Biochemist: The target is phosphoglycolate phosphatase from Thermodesulfobacteriota: MHKKTVIFDLDGTLLDTLEDLAYAGNAVLAECGFPQHPVDKYKYFVGDGMRVLMERIAPSTCTPEKIDQCCTIFNRIYGECWHRRTTLYPGIENMLKRLREKGVRLAILSNKPHQFTTVCVDRFFPGQRFDLVFGQRENVKKKPDPAGAFEIAAKLDVQPADCVYVGDTAVDMQTGKSAGMFTIGVLWGFRTFDELRENNADLIVDHPMEIVDHVISAG

The starting design is a minibinder: SRRRRDAGDTPEGRERRRLREEITDPLDEVKVAVLLAIAESGDPKLNEELMELYNELSAIRREVEENL

The two are predicted to dock like this:
């Protein structure tokens, strides 16, 4: 069956954002006088939204009000540095081109705040047209709740069963499964093969062109 | 099919944007609610009926878009 729509996560799937997120997180911690973390640890902190990121990196004794302050500081710092070391993963540009050439509809669904999601997409995919781009918005439940994925399916006039959901974390696999979509876990991002398998990825891939092969040949 | 329109803040562009907000967007919200009900239900017969409703809403949406 030819899949008509692919929904992508952003961080850890299309863009390697680890260094910029870790820099901003550690800058928040330094400003607050809190212990910092090695950059690689951020692979396990990212993916559940900005507030959860602050909760994971800050001391467990922080009050909700202190976490709010951390979020405010993070927005300022990340707003200045989000572009510095962020890059596309190898093969992503070619994958998107090939999918577009075959008429596949492309969307993004991220737990990254919507304002940062939008600027990242505009900056790193110039001339690339995604049919829909959604980051975290106040009135829509974040992943793993399927509401955002369902909104994409509804707005693009497709059934969830005709969508492929691509991501690099358990949250992404859970989102796609909850939405009744085919799930692809990618190994080049933040999390491991075991995490993707344990969350029932329908396919696990090591290179972006494997996504093209599946989506185009499945029709 | 979508009609061709001027870019930006023309009267035709403002009216088309208003009609999308008043008709198409609420229709999409109902479609999302139907999909959420399917995800929560677990009843195969009810879910078949809800998917038929989703498809009917999609057909109406296409007709609205073609006539805007």
């Amino acid at each position: 069956m030819h899949k008509k729509t692919v929904i992508f996560d952003l961080d850890g799937t299309l863009l390697d954002t680890l260094e910029d997120l870790a820099y901003a997180g550690n800058a928040v911690l330094a400003e607050c006088g809190f212990p910092q973390h090695p950059v690689d640890k951020y692979k396990y902190f990212v993916g559940d939204g900005m507030r959860v990121l602050m909760e994971r990196i800050a001391p467990s004794t922080c009050t909700p009000e202190k976490i709010d302050q951390c979020c405010t500081i993070f927005n300022r710092i990340y707003g200045e540095c989000w572009h510095r070391r962020t890059t596309l993963y190898p093969g992503i540009e070619n994958m998107l081109k090939r999918l577009r050439e075959k008429g596949v509809r492309l969307a993004i669904l991220s737990n990254k705040p919507h304002q940062f999601t939008t600027v990242c997409v505009d900056r790193f995919f110039p001339g690339q047209r995604f049919d829909l781009v959604f980051g975290q918005r106040e009135n829509v439940k974040k992943k793993p709740d399927p509401a955002g994925a369902f909104e994409i399916a509804a707005k693009l006039d497709v059934q969830p069963a005709d969508c492929v959901y691509v991501g690099d974390t358990a949250v992404d696999m859970q989102t796609g499964k909850s939405a009744g979509m085919f799930t692809i876990g990618v190994l080049w991002g933040f999390r491991t093969f075991d995490e993707l398998r344990e969350n029932n990825a329908d396919l696990i891939v090591d290179h972006p062109m494997e996504i093209v092969d599946h989506v185009i040949s499945a029709g | 099919s979508r009609r061709r329109r001027d870019a930006g803040d023309t009267p035709e562009g403002r009216e088309r944007r208003r009609l999308r907000e008043e008709i198409t967007d609420p229709l999409d919200e109902v479609k999302v609610a139907v999909l959420l009900a399917i995800a929560e239900s677990g009843d195969p017969k009810l879910n078949e009926e809800l998917m038929e409703l989703y498809n009917e809403l999609s057909a109406i949406r296409r007709e609205v878009e073609e006539n805007l």

Structural biologist: Every structure and binding outcome here is a computed estimate, presumably reasonable, but not a measurement.

Biochemist: The first trial is L35F. In the binder's first helix, L35 rests against the target's F150 and P160. Is the variant predicted to be the better binder?

Structural biologist: No, predicted worse, so the starting design remains the parent, our best so far. The variant has no reliable placement on the target. Phenylalanine is also hydrophobic, but its rigid ring may not fit where leucine does.

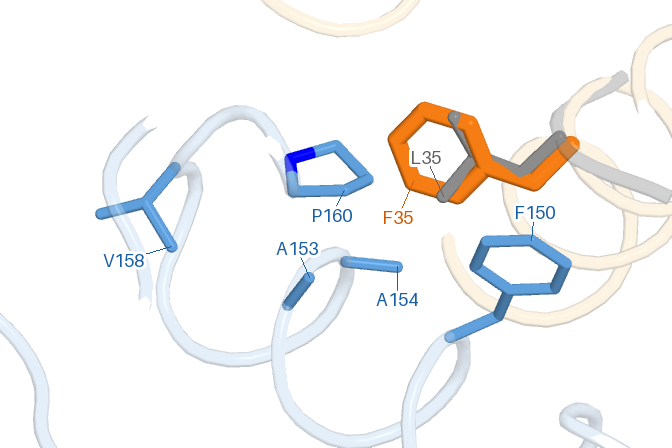
L35F near target F150, A153, A154, V158 and P160, with the old side chain gray, the new one orange and the target's residues blue. Each close-up shows one of several predicted models, with close polar atoms joined by dashes; the text follows the consensus of the predictions, so the two can differ.

Biochemist: Next is M51Q+Y54T, in the binder's second helix. M51 touches target Q159, while Y54 hydrogen-bonds to the target backbone at A153 and V158 and lies against A154 and Q159. Gain, loss or neutral?

Structural biologist: A predicted loss, with no convincing bound arrangement. Threonine keeps a hydroxyl but probably holds it too far from that backbone. Since both swaps come together, neither can take the blame alone.

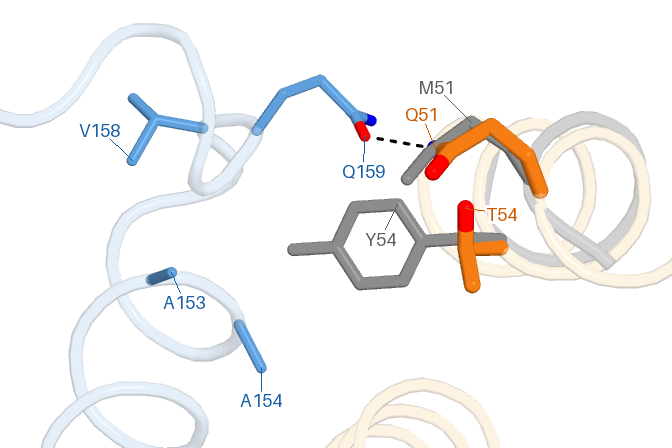
M51Q+Y54T beside target A153, A154, V158 and Q159.

Biochemist: Now K31Y+S58K. The binder's K31 leans on target A154, hydrogen-bonds to its backbone and forms a salt bridge with D157. Binder S58 hydrogen-bonds to that same aspartate. Tighter, looser or the same?

Structural biologist: Looser, by prediction, and the docking becomes uncertain. Tyrosine cannot replace the salt bridge, and a lysine at 58 may be poorly placed to compensate. Either swap could be responsible.

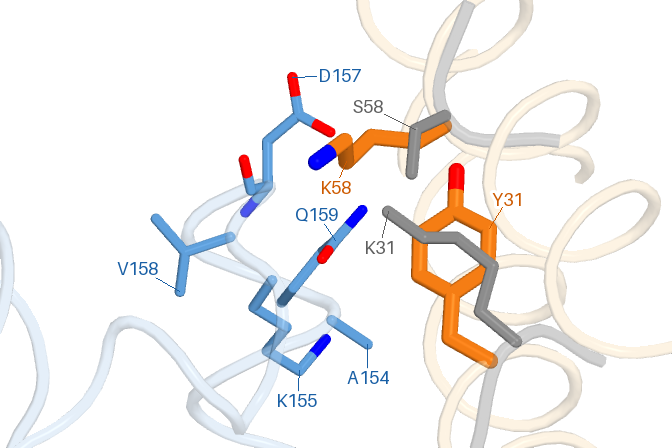
K31Y+S58K laid onto the parent's pose, with target A154, K155, D157, V158 and Q159.

Biochemist: What about E12A+V32I, both in the binder's first helix? E12 has no consistent contact with the target, and V32 sits against the target's F150 and E151. Is this predicted to bind better?

Structural biologist: Yes, predicted better, and it becomes the parent. A12 still has no steady partner, while I32 keeps valine's neighbors and may fill the space more snugly, though this pair cannot separate the effects. Elsewhere, binder Y54 settles against V158, R61 gains a salt bridge to D157, and S58 trades its hydrogen bond to D157 for packing. The salt bridges from binder D25 to target K155 and binder R62 to D157 disappear.

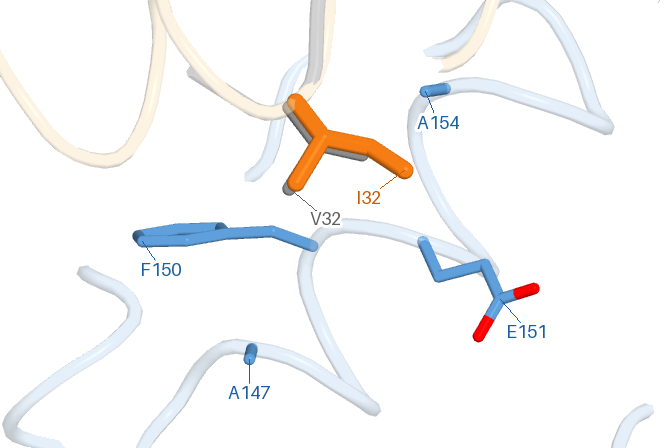
V32I among target A147, F150, E151 and A154.

Biochemist: Then E22A, at a first-helix position with no lasting hold on the target. How would you label it: gain, loss or neutral?

Structural biologist: Neutral in the prediction, so the parent stays. Alanine makes no steady contact either. Binder S58 recovers its hydrogen bond to D157 in place of packing, and Y54 loses touch with target A154, but these shifts seem to matter little overall.

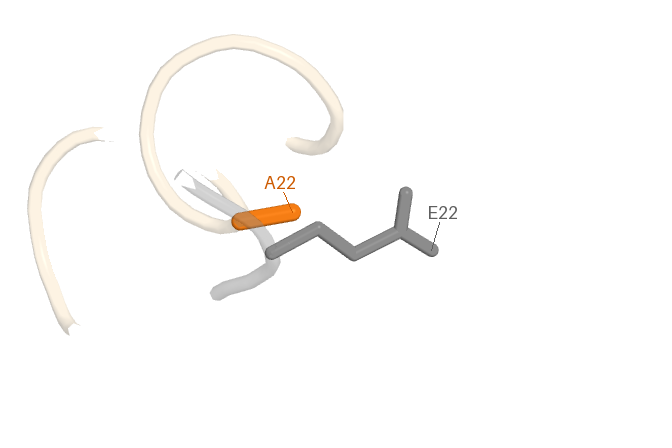
E22A, with no target residue close enough to draw.

Biochemist: Take R61Y, in the second helix. The binder's R61 lies along target K155 and D157, hydrogen-bonding to the backbone of the former and forming a salt bridge with the latter. Your verdict?

Structural biologist: Predicted looser, without a dependable binding position. Arginine offers reach, hydrogen-bond donors and a positive charge beside an acidic loop residue. A neutral ring probably cannot do the same job.

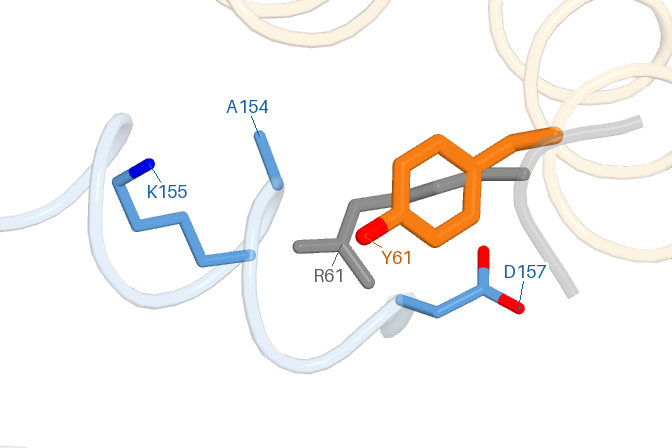
R61Y next to target A154, K155 and D157.

Biochemist: The next trial is K31Y+Y54W. Binder K31 holds the target's A154 and D157. Y54 packs against A154 and V158 and hydrogen-bonds to the backbone of both, and of A153. Is the variant predicted to be better?

Structural biologist: No, predicted far worse, and its placement is unresolved. The pair removes lysine's charge and tyrosine's hydroxyl while adding bulk. That plausibly disrupts the polar contacts where the target helix ends, but I cannot apportion the damage.

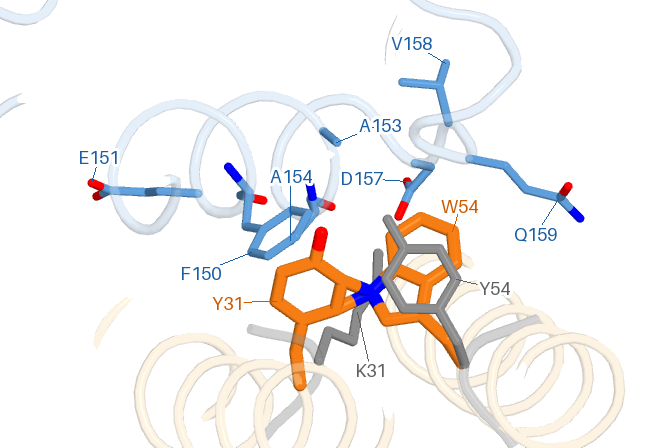
K31Y+Y54W laid onto the parent's pose, with target F150, E151, A153, A154, D157, V158 and Q159.

Biochemist: Consider L35I, replacing the binder leucine that meets target F150 and P160. Gain, loss or neutral?

Structural biologist: A large predicted loss, with no trustworthy complex. Isoleucine is the same size as leucine but branches closer to the backbone. Taken with the phenylalanine result, this suggests that the site selects for shape as well as hydrophobicity.

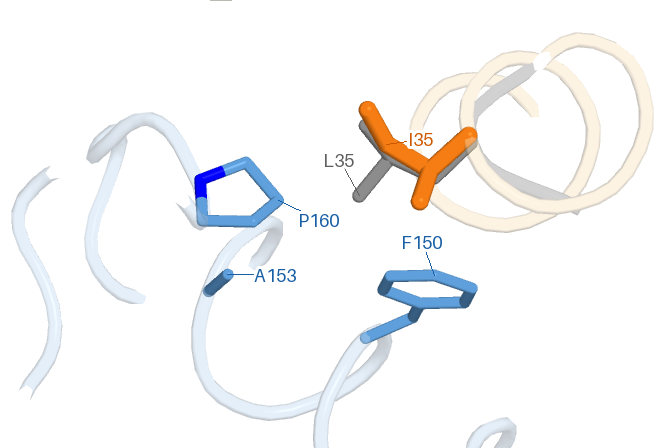
L35I laid onto the parent's pose, with target F150, A153 and P160.

Biochemist: Now S58D. In the parent, this second-helix serine nestles against target D157. Tighter, looser or the same?

Structural biologist: Much looser, as modelled, and no clear binding mode emerges. The swap would put a negative charge beside another, so repulsion is likely. Space may be limited too, since the variant carrying lysine here also fared worse, though it had a second swap.

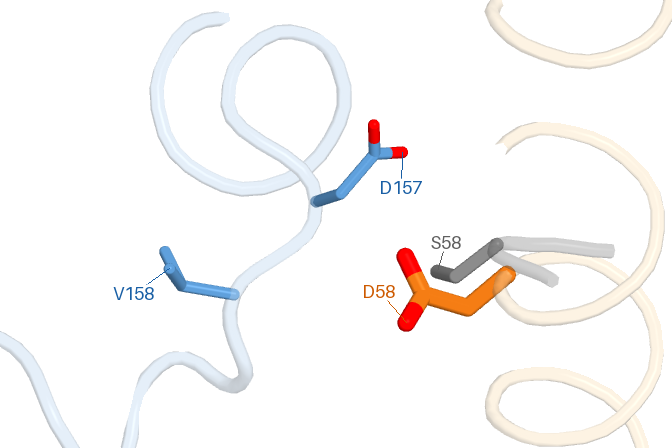
S58D beside target D157 and V158.

Biochemist: On to I32Y. The binder's I32 contacts F150 and E151 on the target helix. Is tyrosine predicted to make the better binder?

Structural biologist: No, predicted worse, and where it would sit is uncertain. A compact aliphatic side chain can tuck against that helix, whereas a long aromatic one may hold the two proteins apart.

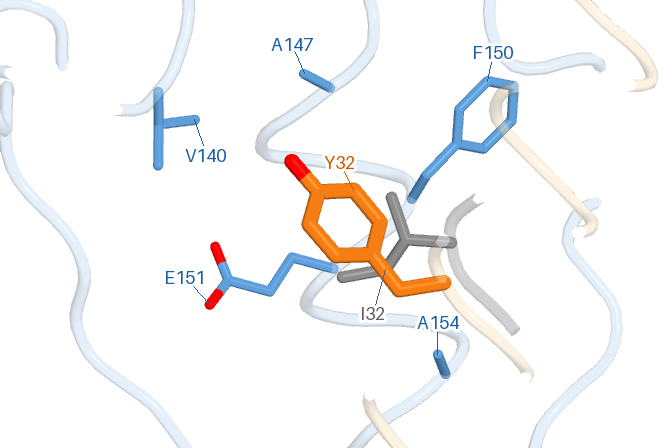
I32Y among target V140, A147, F150, E151 and A154.

Biochemist: Next comes E66D, near the end of the binder's second helix, where the glutamate has no steady target partner. Which label does it get?

Structural biologist: A predicted gain, and it is carried into the new parent. D66 has no steady partner either, but binder R62 picks up a hydrogen bond to the backbone of target D157. The effect may be indirect, and the contacts don't show how it arises.

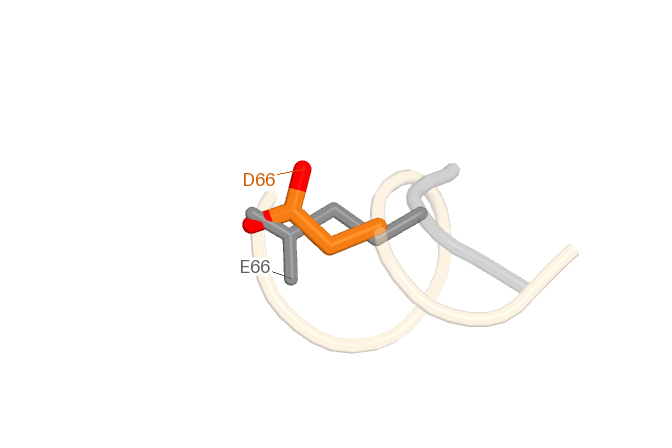
E66D, with no target residue within drawing distance.

Biochemist: Then I32H+R61N. Binder I32 lies against the target's F150 and E151, and R61 engages its K155 and D157. What is the verdict on binding?

Structural biologist: Predicted far looser, with no credible docked structure. Histidine puts a polar ring at a packing position, and asparagine lacks arginine's length and charge. Both could hurt, and this trial doesn't distinguish them.

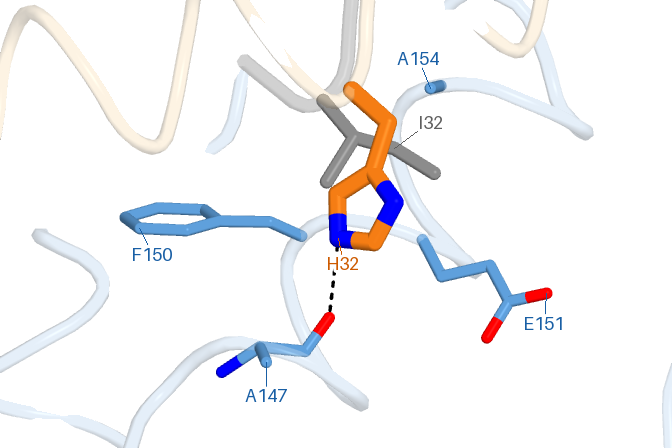
The I32H swap of this pair, with target A147, F150, E151 and A154.

Biochemist: How about K31R? The binder's lysine packs against target A154, hydrogen-bonds to its backbone and pairs with the charge of D157. Is this variant predicted to be better?

Structural biologist: No, predicted worse, although arginine keeps all those contacts. Binder R62 gains a salt bridge to D157, but D28 loses its packing and salt bridge with target K155, and M51 leaves target Q159. The larger charged group perhaps nudges the binder out of its best position.

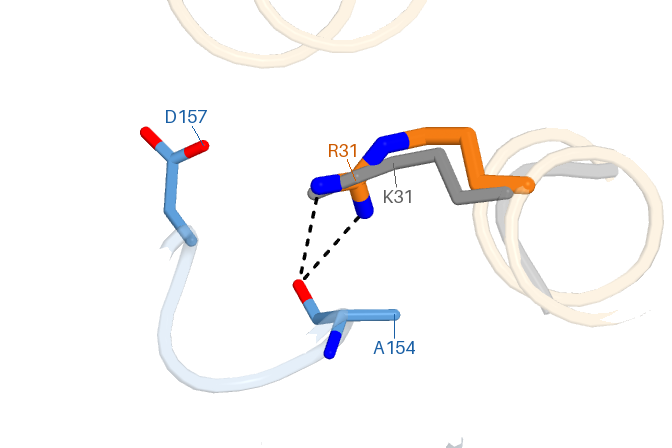
K31R with target A154 and D157.

Biochemist: Now I32V, which restores the starting residue where the binder meets target F150 and E151. Gain, loss or neutral?

Structural biologist: A loss, in the prediction. Valine touches the same residues, while binder R62 loses its hydrogen bond to the D157 backbone. This isolates position 32 and suggests that isoleucine's extra carbon improves the fit and contributed to the earlier gain from E12A+V32I.

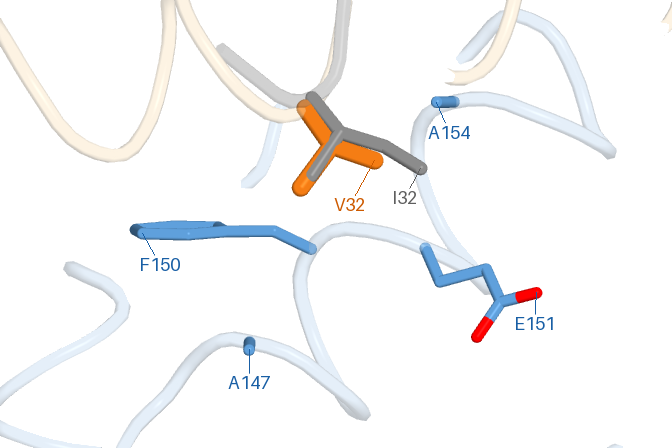
I32V among target A147, F150, E151 and A154.

Biochemist: Take R61I, replacing the binder arginine that bonds to the target's K155 backbone and D157 side chain. Tighter, looser or the same?

Structural biologist: Expected to be far looser. I61 makes no sustained contact with the target. Binder S58 and R62 shift to a hydrogen bond and a salt bridge with D157, giving up their previous contacts there, and D28 loses its salt bridge to K155. Those neighbors apparently cannot replace a long, positive side chain at 61, which fits the tyrosine and asparagine variants too.

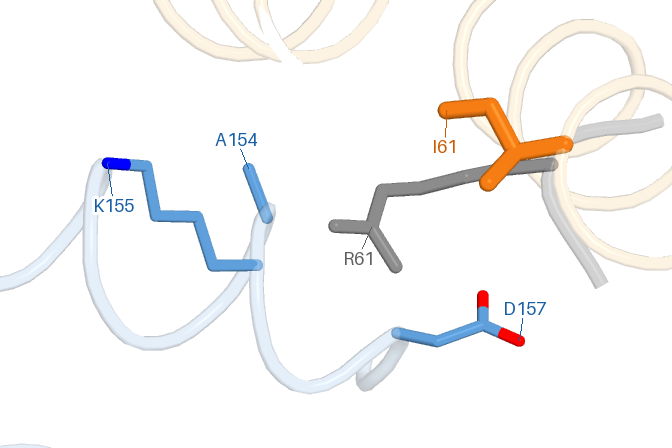
R61I near target A154, K155 and D157.

Biochemist: Next, Y54V. The binder's Y54 hydrogen-bonds to the target backbone at A153, A154 and V158, and rests on A154, V158 and Q159. Is the variant predicted to bind better?

Structural biologist: No, predicted far worse, and it finds no well-defined position. Valine has neither the reach nor the hydroxyl. The threonine and tryptophan variants, despite their accompanying swaps, are consistent with a need for a hydroxyl at the tip of a ring.

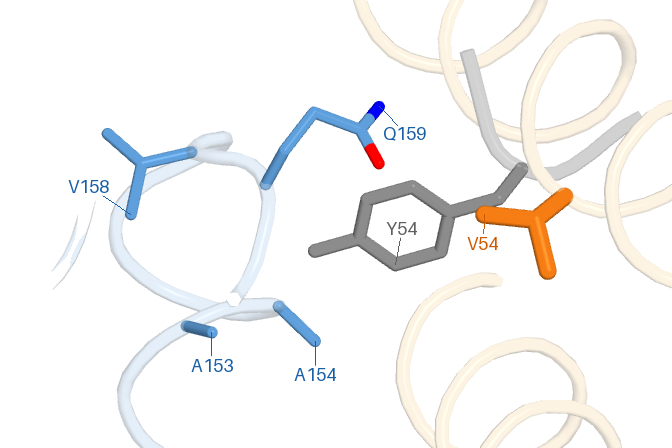
Y54V beside target A153, A154, V158 and Q159.

Biochemist: Now L36Y, in the binder's first helix, where the leucine touches only target F150. Gain, loss or neutral?

Structural biologist: A large predicted gain, making this the parent. Y36 keeps F150, extends over target P146 and A147, and hydrogen-bonds to D145 and the A147 backbone. The ring probably covers surface that leucine cannot reach, with the hydroxyl anchoring it. That appears to outweigh the lost packing of binder D28 on K155 and A39 on F150, and the approach of R61 to the like-charged K155.

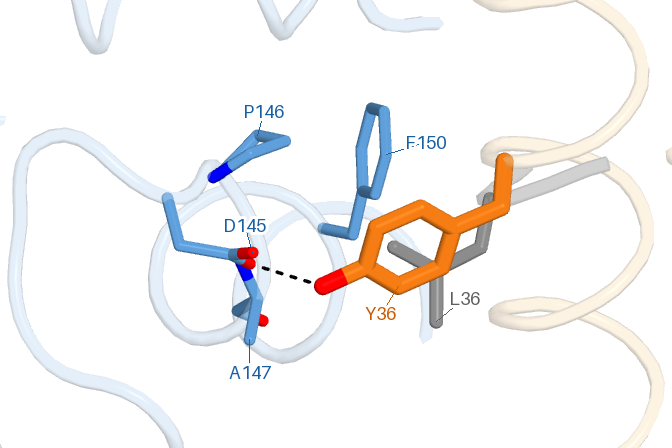
L36Y with target D145, P146, A147 and F150.

Biochemist: Which design is the best overall?

Structural biologist: The one carrying E12A+V32I+L36Y+E66D. It has a confidently modelled interface and is predicted to bind far better than the start: SRRRRDAGDTPAGRERRRLREEITDPLDEVKIAVLYAIAESGDPKLNEELMELYNELSAIRREVEDNL

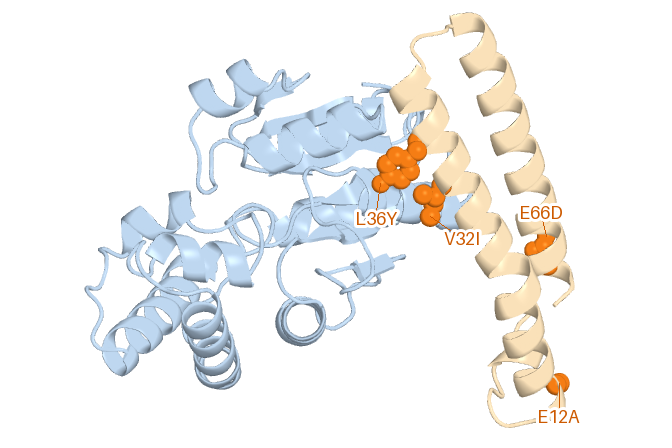
The whole final complex, with the target pale blue, the binder pale orange and the side chains that differ from the start as orange spheres.

Biochemist: So what does this target want from a binder?

Structural biologist: The predictions favor closely fitted hydrophobic side chains around the target's F150: isoleucine at binder position 32, leucine at 35, and tyrosine at 36, which also reaches the polar groups of D145 and A147. Where the target helix runs into a loop, they favor tyrosine at 54 to bond with the backbone, and lysine at 31 and arginine at 61 to pair with D157, with a small, neutral serine at 58 alongside. Binder D28 pairs with target K155, and M51 and N55 meet Q159, though none of these is tested alone.

They disfavor rings at 32 and 35, an acid at 58, and removing the charge at 61 or the tyrosine at 54. Even conservative swaps such as L35I and K31R are predicted to weaken binding, so matching the chemistry is not enough unless the shape fits too.